# A minibinder for a streptococcal flagellar hook-associated protein

The surface covered by this binder is mostly helical, with a short loop between the helical stretches. It mixes aromatic and aliphatic side chains with polar and charged ones, and it belongs to a flagellar hook-associated protein from Streptococcus, possibly a single domain of it. The binder is a helical miniprotein of 68 residues. All structures and binding effects described here come from computation, not from measurement.

Target sequence: MNKEKKLDELREKEAGLFLQEERLLREKRLLENQKENFDWYRSEAQTQLWDSFESYPSSRIFFEQLYSEAFHESNIVSESFLDDLDEINLQKRKLEDDLNDIYHERIRINQTEDKVDGN

Starting binder: MSEELIKAIAEQMKGEGPIARGYEKVLRQAEAQLSKPEELKKDPLLKAYLEEQRGVLKSMIRIAELAN

A model of the two together, with the target as the first chain:
């Protein structure tokens, strides 16, 4: 396989990895926006329940139970967001490593041409 | 939440019940997210949580209406 064909194959592989990176970044932005909307909702919902707990002592046990249940369930959702973001960041690191491997392979191929010619 | 529990809580709070407007605002936020299913998280946890919260928020609004 000649040098020009090897370099063309690396360019095609690199282009594919850039497309994957673009898709991953779009997925990350979507997930971050969803988490922001969830965090906003969680904050507003918990504030309403807490204000009711403080304002209506005759029903304090009822509001405390609602607040505790909402807090617990919202933490489960929050942990799921954090887990998904960690997975995306792991995939991003693997893509960056693959792109770096292509960069070094291009340098190696170009250096091999220089050595062959310099006999 | 049962209608019986809703009525019991509303009777406890007669004349001093929560302001429905605060719960209505939060309900609209939950409904806005549920109306865009392609923008929800892929796993069902967020959707299930918001659906449960929608039910709770509707019950709170009902309590407020009965108490006031």
């Amino acid at each position: 396989m000649n040098k020009e064909k090897k370099l063309d194959e690396l360019r095609e592989k690199e282009a594919g990895l850039f497309l994957q990176e673009e898709r991953l970044l779009r997925e990350k932005r979507l997930l971050e926006n969803q988490k922001e909307n969830f965090d906003w909702y969680r904050s507003e919902a918990q504030t309403q329940l807490w204000d009711s707990f403080e304002s209506y002592p005759s029903s304090r046990i009822f509001f405390e139970q609602l607040y505790s249940e909402a807090f617990h369930e919202s933490n489960i959702v929050s942990e799921s967001f954090l887990d998904d973001l960690d997975e995306i960041n792991l995939q991003k690191r693997k893509l960056e490593d693959d792109l770096n491997d292509i960069y070094h392979e291009r340098i190696r191929i170009n250096q091999t041409e220089d050595k062959v010619d310099g006999n | 939440m049962s209608e019986e529990l809703i009525k019991a809580i509303a009777e406890q709070m007669k004349g001093e019940g929560p302001i429905a407007r605060g719960y209505e605002k939060v309900l609209r936020q939950a409904e806005a997210q549920l109306s865009k299913p392609e923008e929800l998280k892929k796993d069902p946890l967020l959707k299930a949580y918001l659906e449960e919260q929608r039910g709770v928020l509707k019950s709170m609004i009902r309590i407020a209406e009965l108490a006031n």

Each trial makes replacements in the incumbent, the best design so far, and is judged against it.

## Trial 1: isoleucine 9 to phenylalanine, aspartate 43 to arginine

Q: What happens when the binder's first helix gains a ring and a loop residue reverses its charge?

A: Predicted binding is improved, and both replacements are carried forward. Binder Asp43 hydrogen-bonds to target Ser80 but lies near the like charge of target Asp84. Arg43 instead forms a salt bridge with Asp84, hydrogen-bonds to target Gln34 and rests against target Phe81. Binder residue 9 meets target Phe62 either way. Relief of charge repulsion is a plausible cause, though the two replacements are not separated.

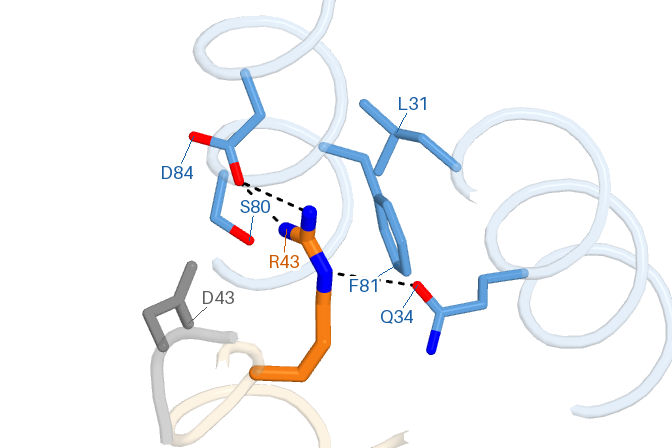
Aspartate 43 to arginine, with the old side chain gray, the new one orange, and target residues including Gln34, Phe81 and Asp84 blue. In every panel, a dashed line is a polar contact in that particular model; the discussion ignores those that don't recur across predictions.

## Trial 2: glutamine 12 to lysine, glutamate 16 to lysine

Q: How do two lysines fare opposite the target's loop?

A: They are expected to reduce affinity greatly. Binder Gln12 and Glu16 both hydrogen-bond to target Ser58, and Glu16 lies against target Tyr56 and Pro57. The lysines only graze this loop, and binder Pro18 loses its backbone hydrogen bond to Tyr56. Long, cationic side chains may fit this uncharged loop poorly, although either replacement could be responsible.

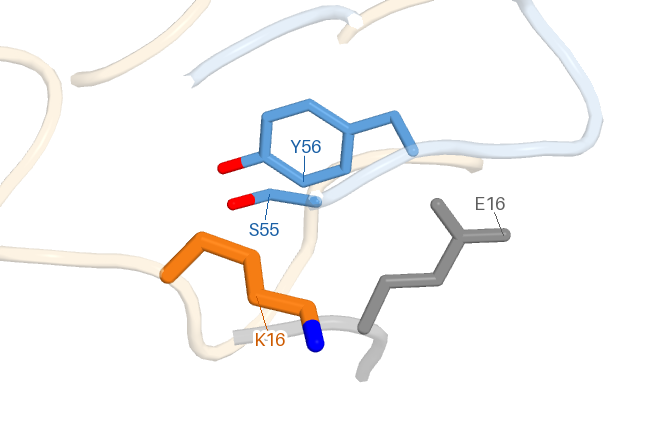
Glutamate 16 to lysine near target Ser55 and Tyr56, with the old binder overlaid on the new pose.

## Trial 3: glutamine 12 to tyrosine, tyrosine 49 to phenylalanine

Q: What if position 12 becomes aromatic while position 49 gives up its hydroxyl?

A: Predicted binding is sharply reduced, and the binder shifts. In its fourth helix, Tyr49 contacts target Phe38, Tyr41, Glu73, Ser74 and Val77, of which Phe49 keeps only Val77. Binder Tyr12 finds no lasting partner, so the Gln12 bonds to target Ser58 disappear. With separate parts of the interface disturbed, neither replacement can be singled out.

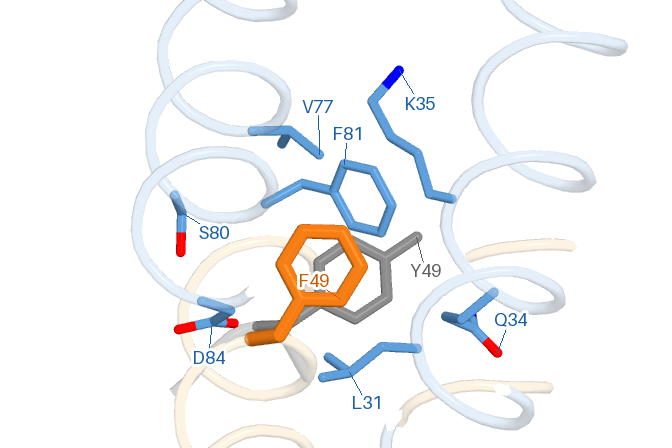
Tyrosine 49 to phenylalanine near target Gln34, Val77 and Phe81, with the old binder overlaid on the new pose.

## Trial 4: glutamate 16 to asparagine, glycine 17 to lysine

Q: What follows from changing two neighbors in the binder's loop?

A: Predicted binding is essentially unchanged, so the incumbent stays. Binder Asn16 keeps contact with target Tyr56 but lacks the glutamate's bonds to target Ser58. The backbone of binder Lys17 bonds to Tyr56 in place of binder Pro18, and binder Lys25 gains a salt bridge with target Glu44. These gains may offset the losses.

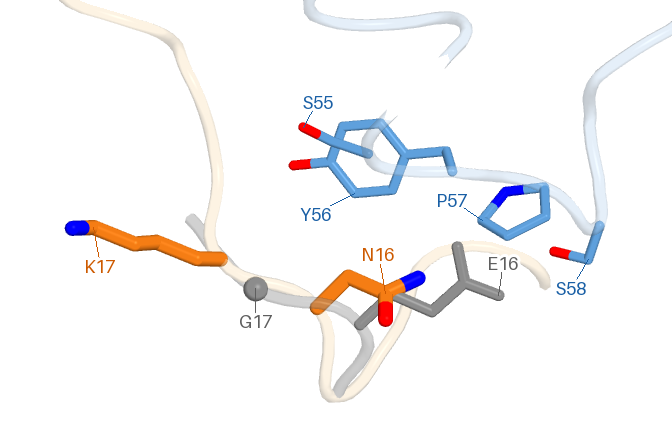
Glutamate 16 to asparagine and glycine 17 to lysine beside target Tyr56, Pro57 and Ser58.

## Trial 5: tyrosine 23 to arginine, leucine 46 to histidine

Q: How does the interface respond to more polar side chains in the binder's second and fourth helices?

A: The pair is expected to reduce affinity severely. In the incumbent, Tyr23 hydrogen-bonds to target Ser52 and the backbone of target Gln48, while Leu46 sits against target Phe38 and Val77. The variant cannot be placed reliably, so its contacts are unknown. Histidine may suit that nonpolar patch poorly, but losing the tyrosine could also matter.

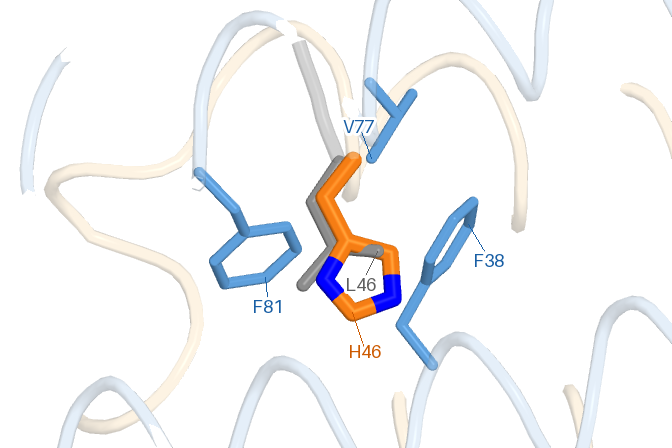
Leucine 46 to histidine, shown with target Phe38, Val77 and Phe81.

## Trial 6: leucine 46 to valine, valine 56 to isoleucine

Q: What if one aliphatic side chain shrinks and another grows?

A: Predicted binding stays about level, and neither replacement is kept. Binder Val46 still meets target Phe38 and trades target Val77 for Phe81. Binder Ile56 touches target Leu66, as the valine does. Both sites appear to accept modest changes in size that preserve their hydrophobic character.

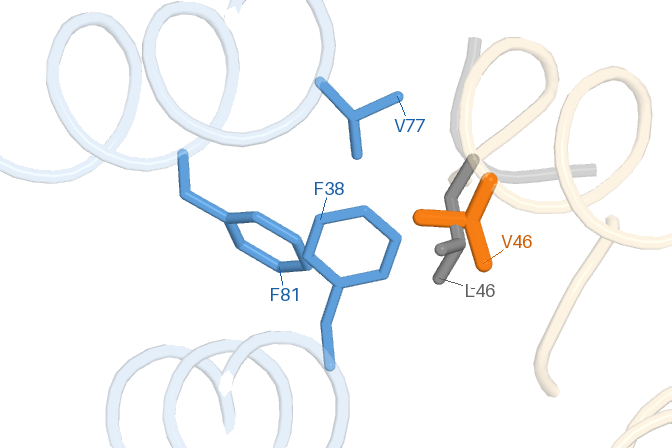
Leucine 46 to valine beside target Phe38, Val77 and Phe81.

## Trial 7: glutamate 16 to leucine, glycine 22 to tyrosine

Q: What comes of a nonpolar loop residue together with a new ring on the binder's second helix?

A: Predicted binding is greatly reduced. Binder Leu16 retains target Tyr56, but its side chain cannot hydrogen-bond to target Ser58. Binder Tyr22 presses against target Gln48, which glycine scarcely reaches, while binder Tyr23 loses its bond to that residue's backbone. Binder Met13 also leaves Tyr56. The added contacts may come at the expense of their neighbors' fit.

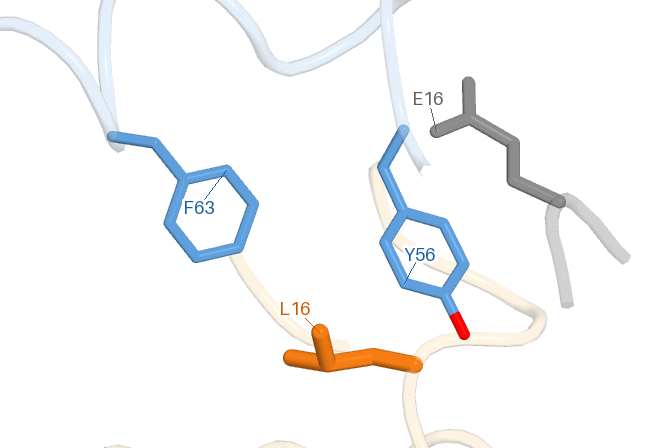
Glutamate 16 to leucine near target Tyr56 and Phe63, with the old binder overlaid on the new pose.

## Trial 8: arginine 43 to lysine, leucine 50 to valine

Q: What is the effect of two replacements that each stay within a chemical class?

A: A large reduction in affinity is expected, and no dependable bound structure emerges. In the incumbent, Arg43 pairs with target Asp84 and Leu50 leans on target Tyr41. Lysine keeps the charge, whereas valine is shorter than leucine and less favorable in a helix. That casts suspicion on position 50, though this trial cannot settle the matter.

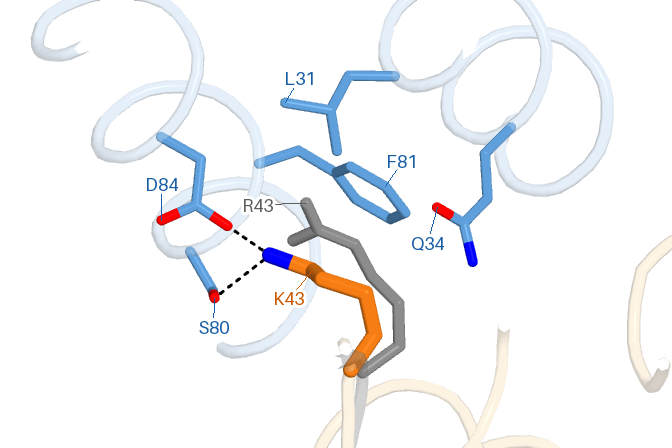
Arginine 43 to lysine, shown with target Gln34, Phe81 and Asp84.

## Trial 9: glutamine 12 to arginine, leucine 46 to lysine

Q: How does positive charge fare at these two binder positions?

A: Predicted binding is strongly reduced, and the binder's placement becomes uncertain. Lysine puts a charge where binder Leu46 meets the hydrophobic target residues Phe38 and Val77, and burying it there would probably be costly. Arginine may also disrupt the bonds that binder Gln12 makes with target Ser58.

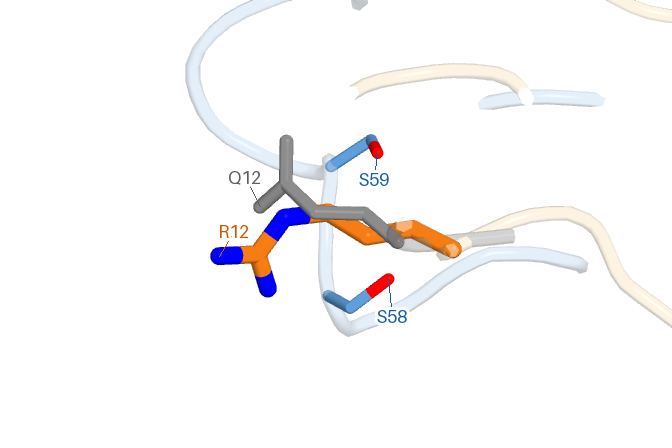
Glutamine 12 to arginine near target Ser58 and Ser59, with the variant overlaid on the earlier design's pose.

## Trial 10: methionine 13 to serine

Q: What does a small polar side chain do at this point on the binder's first helix?

A: It is expected to reduce affinity. Binder Met13 reaches the rings of target Tyr56 and Phe63. Serine only brushes Tyr56, and the binder moves on the target. Because this replacement is made alone, it suggests that the aromatic patch needs a side chain with length and nonpolar surface.

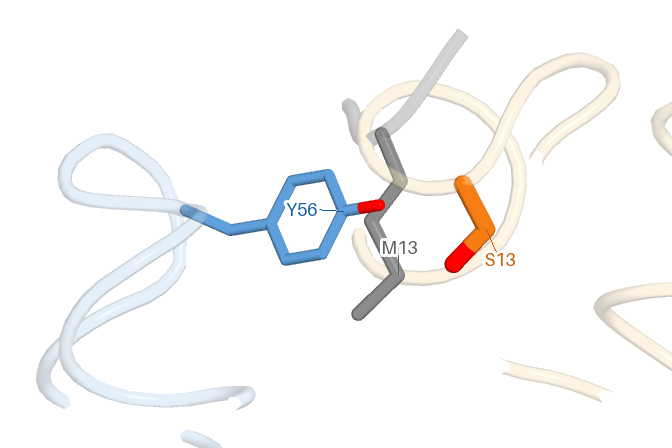
Methionine 13 to serine near target Tyr56, with the old binder overlaid on the new pose.

## Trial 11: leucine 57 to phenylalanine

Q: What happens when a leucine on the binder's fourth helix becomes aromatic?

A: The replacement is expected to enhance affinity, and this variant becomes the incumbent. Binder Leu57 makes only glancing contact with target Tyr41, whereas Phe57 settles against target Ala45, Gln48 and Leu49. Binder Tyr23 gives up its contact with Leu49 and its bond to the Gln48 backbone. The larger ring seems to fill this space well enough to outweigh those losses.

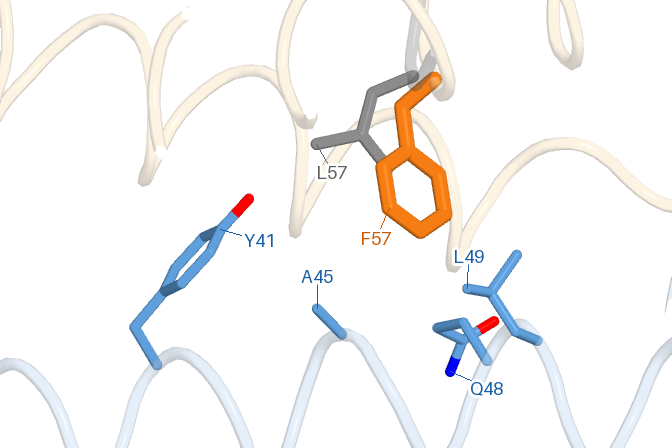
Leucine 57 to phenylalanine among target Tyr41, Ala45, Gln48 and Leu49.

## Trial 12: arginine 43 to tyrosine

Q: What if binder position 43 exchanges its charge for a ring?

A: Predicted binding is about the same, and arginine stays. In the incumbent, Arg43 touches target Gln34 and Phe81, hydrogen-bonds to target Ser80 and forms a salt bridge with target Asp84. Tyr43 loses those polar bonds but keeps Gln34 and Phe81 and adds target Leu31. Extra packing can apparently stand in for the charge pair.

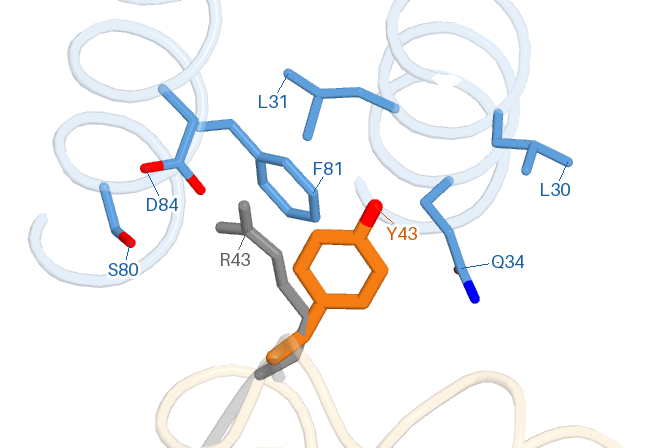
Arginine 43 to tyrosine beside target Leu31, Gln34, Phe81 and Asp84.

## Trial 13: glutamate 16 to aspartate, valine 26 to asparagine

Q: How do a shorter acid in the binder's loop and an amide in its second helix perform together?

A: Little change in affinity is expected, and the incumbent holds. Binder Asp16 hydrogen-bonds to target Tyr56 instead of Ser58. Where binder Val26 lies against target Tyr41, Glu44 and Ala45, Asn26 makes hydrogen bonds with Tyr41 and Ala45 that involve backbone atoms. These polar contacts may compensate for the lost packing.

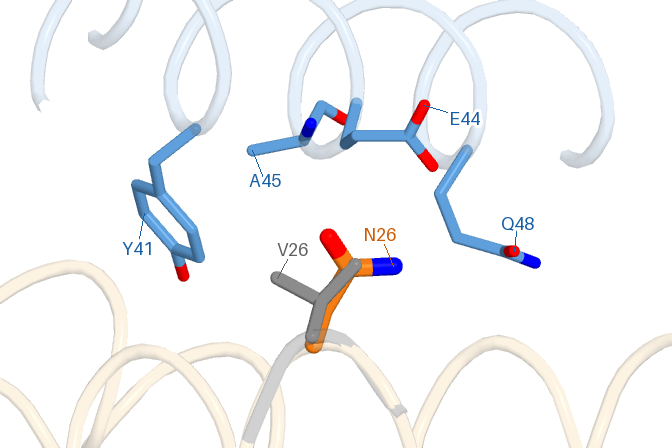
Valine 26 to asparagine beside target Tyr41, Glu44, Ala45 and Gln48.

## Trial 14: methionine 1 to arginine, glutamine 53 to phenylalanine

Q: What results from a charged first residue and another ring on the binder's fourth helix?

A: Predicted binding is reduced by a wide margin. Binder Met1 covers target Phe62, but Arg1 has no stable partner. Binder Gln53 rests on target Tyr41, while Phe53 meets target Glu69 and Ala70 instead. Each replacement abandons a target aromatic residue, so either could contribute.

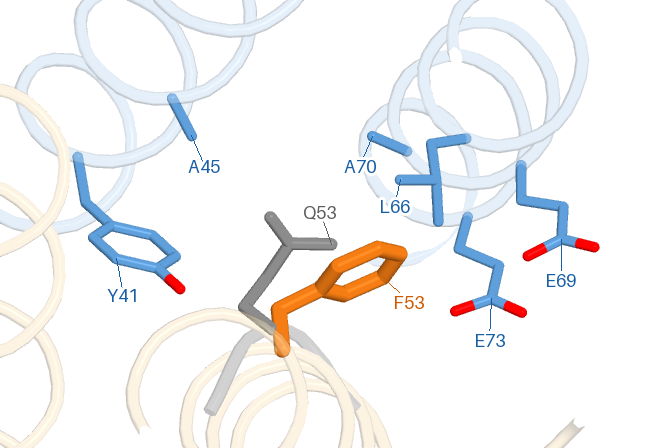
Glutamine 53 to phenylalanine with target Tyr41, Glu69 and Ala70.

## Trial 15: glutamine 12 to tyrosine

Q: What does tyrosine at binder position 12 do on its own?

A: Predicted binding is reduced. The ring lies against target Ser58 but loses the glutamine's hydrogen bond to that residue's backbone, suggesting that packing is a poor substitute here. The drop is larger in trial 3, which hints that tyrosine 49 to phenylalanine has a cost of its own, although the incumbents differ.

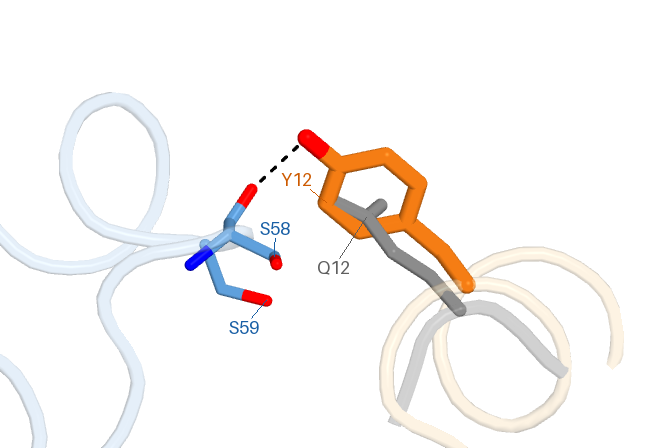
Glutamine 12 to tyrosine beside target Ser58 and Ser59.

## Trial 16: arginine 43 to tryptophan

Q: How does the largest aromatic side chain behave at binder position 43?

A: Expected affinity is roughly unchanged, so arginine is retained. Like tyrosine, Trp43 contacts target Leu31, Gln34 and Phe81 without the bonds to target Ser80 and Asp84. Binder Glu39 also loses its backbone bond to Gln34. Once again, broad packing seems to balance lost polar interactions.

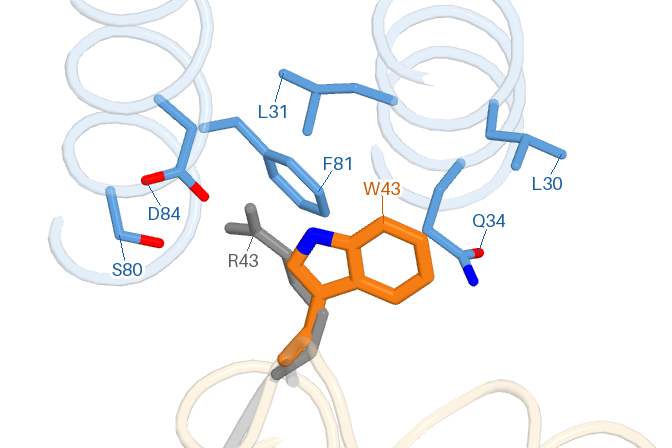
Arginine 43 to tryptophan beside target Leu31, Gln34 and Phe81.

## Trial 17: phenylalanine 9 to isoleucine, methionine 60 to leucine

Q: What if binder position 9 returns to isoleucine while position 60 takes a branched side chain?

A: Predicted binding is improved, and both replacements pass into the incumbent. Binder Ile9 still meets target Phe62. Binder Leu60 keeps the methionine's contacts with target Phe62 and Phe63 and adds target Leu66, while binder Gln12 and Met13 gain contact with target Ser59. A closer hydrophobic fit is a reasonable explanation, but the credit belongs to the pair.

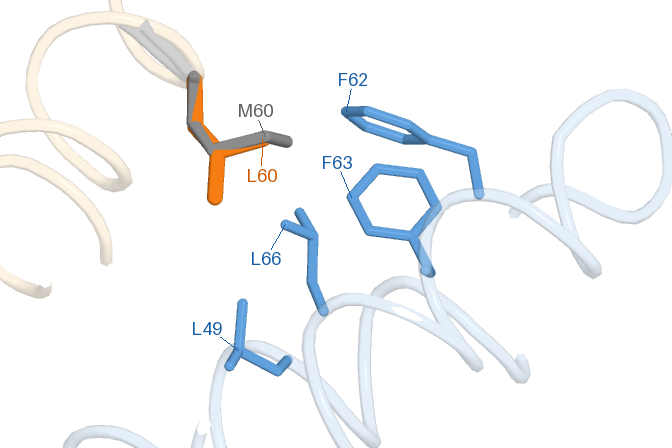
Methionine 60 to leucine among target Leu49, Phe62, Phe63 and Leu66.

## Trial 18: arginine 43 to lysine

Q: What does lysine do at binder position 43 when Leu50 is left in place?

A: Predicted binding is effectively unchanged, and the incumbent keeps arginine. Lys43 preserves the contact with target Phe81 and the salt bridge to target Asp84, while giving up target Gln34 and Ser80. This points to leucine 50 to valine as the likelier cause of the loss in trial 8, with the caution that the surrounding sequence has since changed.

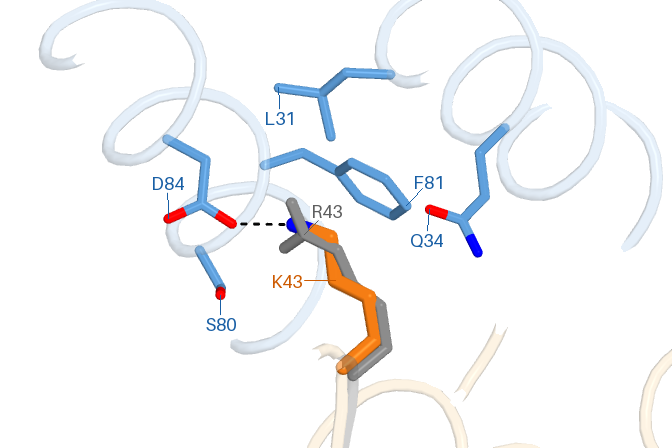
Arginine 43 to lysine beside target Gln34, Ser80, Phe81 and Asp84.

## Aspartate 43 to arginine, leucine 57 to phenylalanine and methionine 60 to leucine together

The best design overall is the one from trial 17, whose predicted binding is greatly improved over the start. With isoleucine restored at position 9, it differs from the starting binder by these three replacements, and its interface is modelled with confidence.

Final binder: MSEELIKAIAEQMKGEGPIARGYEKVLRQAEAQLSKPEELKKRPLLKAYLEEQRGVFKSLIRIAELAN

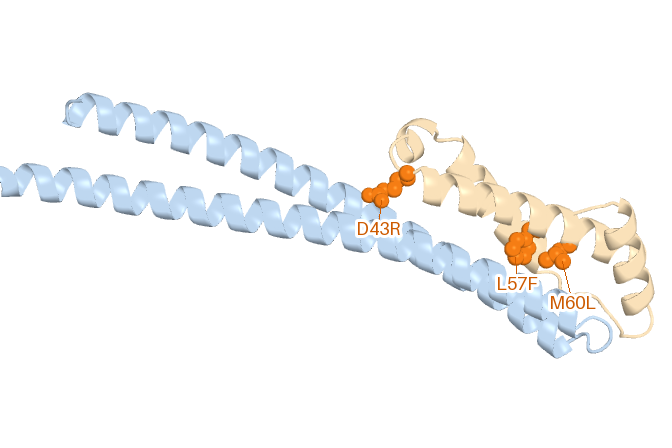
The whole final complex, with the target pale blue, the binder pale orange, and the side chains that differ from the start as orange spheres.

## What this target wants from a binder

The predictions favor hydrophobic packing along the target's helices. Binder Phe57 supplies a ring for target Ala45, Gln48 and Leu49. Binder Met1, Ile9, Met13 and Leu60 provide nonpolar cover around target Phe62 and Phe63. Binder Leu46, Tyr49, Leu50 and Gln53 occupy the patch around target Phe38, Tyr41 and Val77, with valine also tolerated at position 46.

Opposite the target's loop, the predictions favor a hydrogen-bonding glutamine at binder position 12, and accept variants with glutamate, aspartate or asparagine at 16. At binder position 43, arginine, lysine, tyrosine and tryptophan perform alike, so avoiding a negative charge near target Asp84 may matter more than forming a salt bridge.

The clearest things to avoid in the binder are serine at 13 and tyrosine at 12, each of which reduces predicted binding by itself. Paired replacements argue, less certainly, against polar or charged residues at 46, valine at 50, phenylalanine at 49 or 53, lysine or leucine at 16, and arginine at 1 or 23.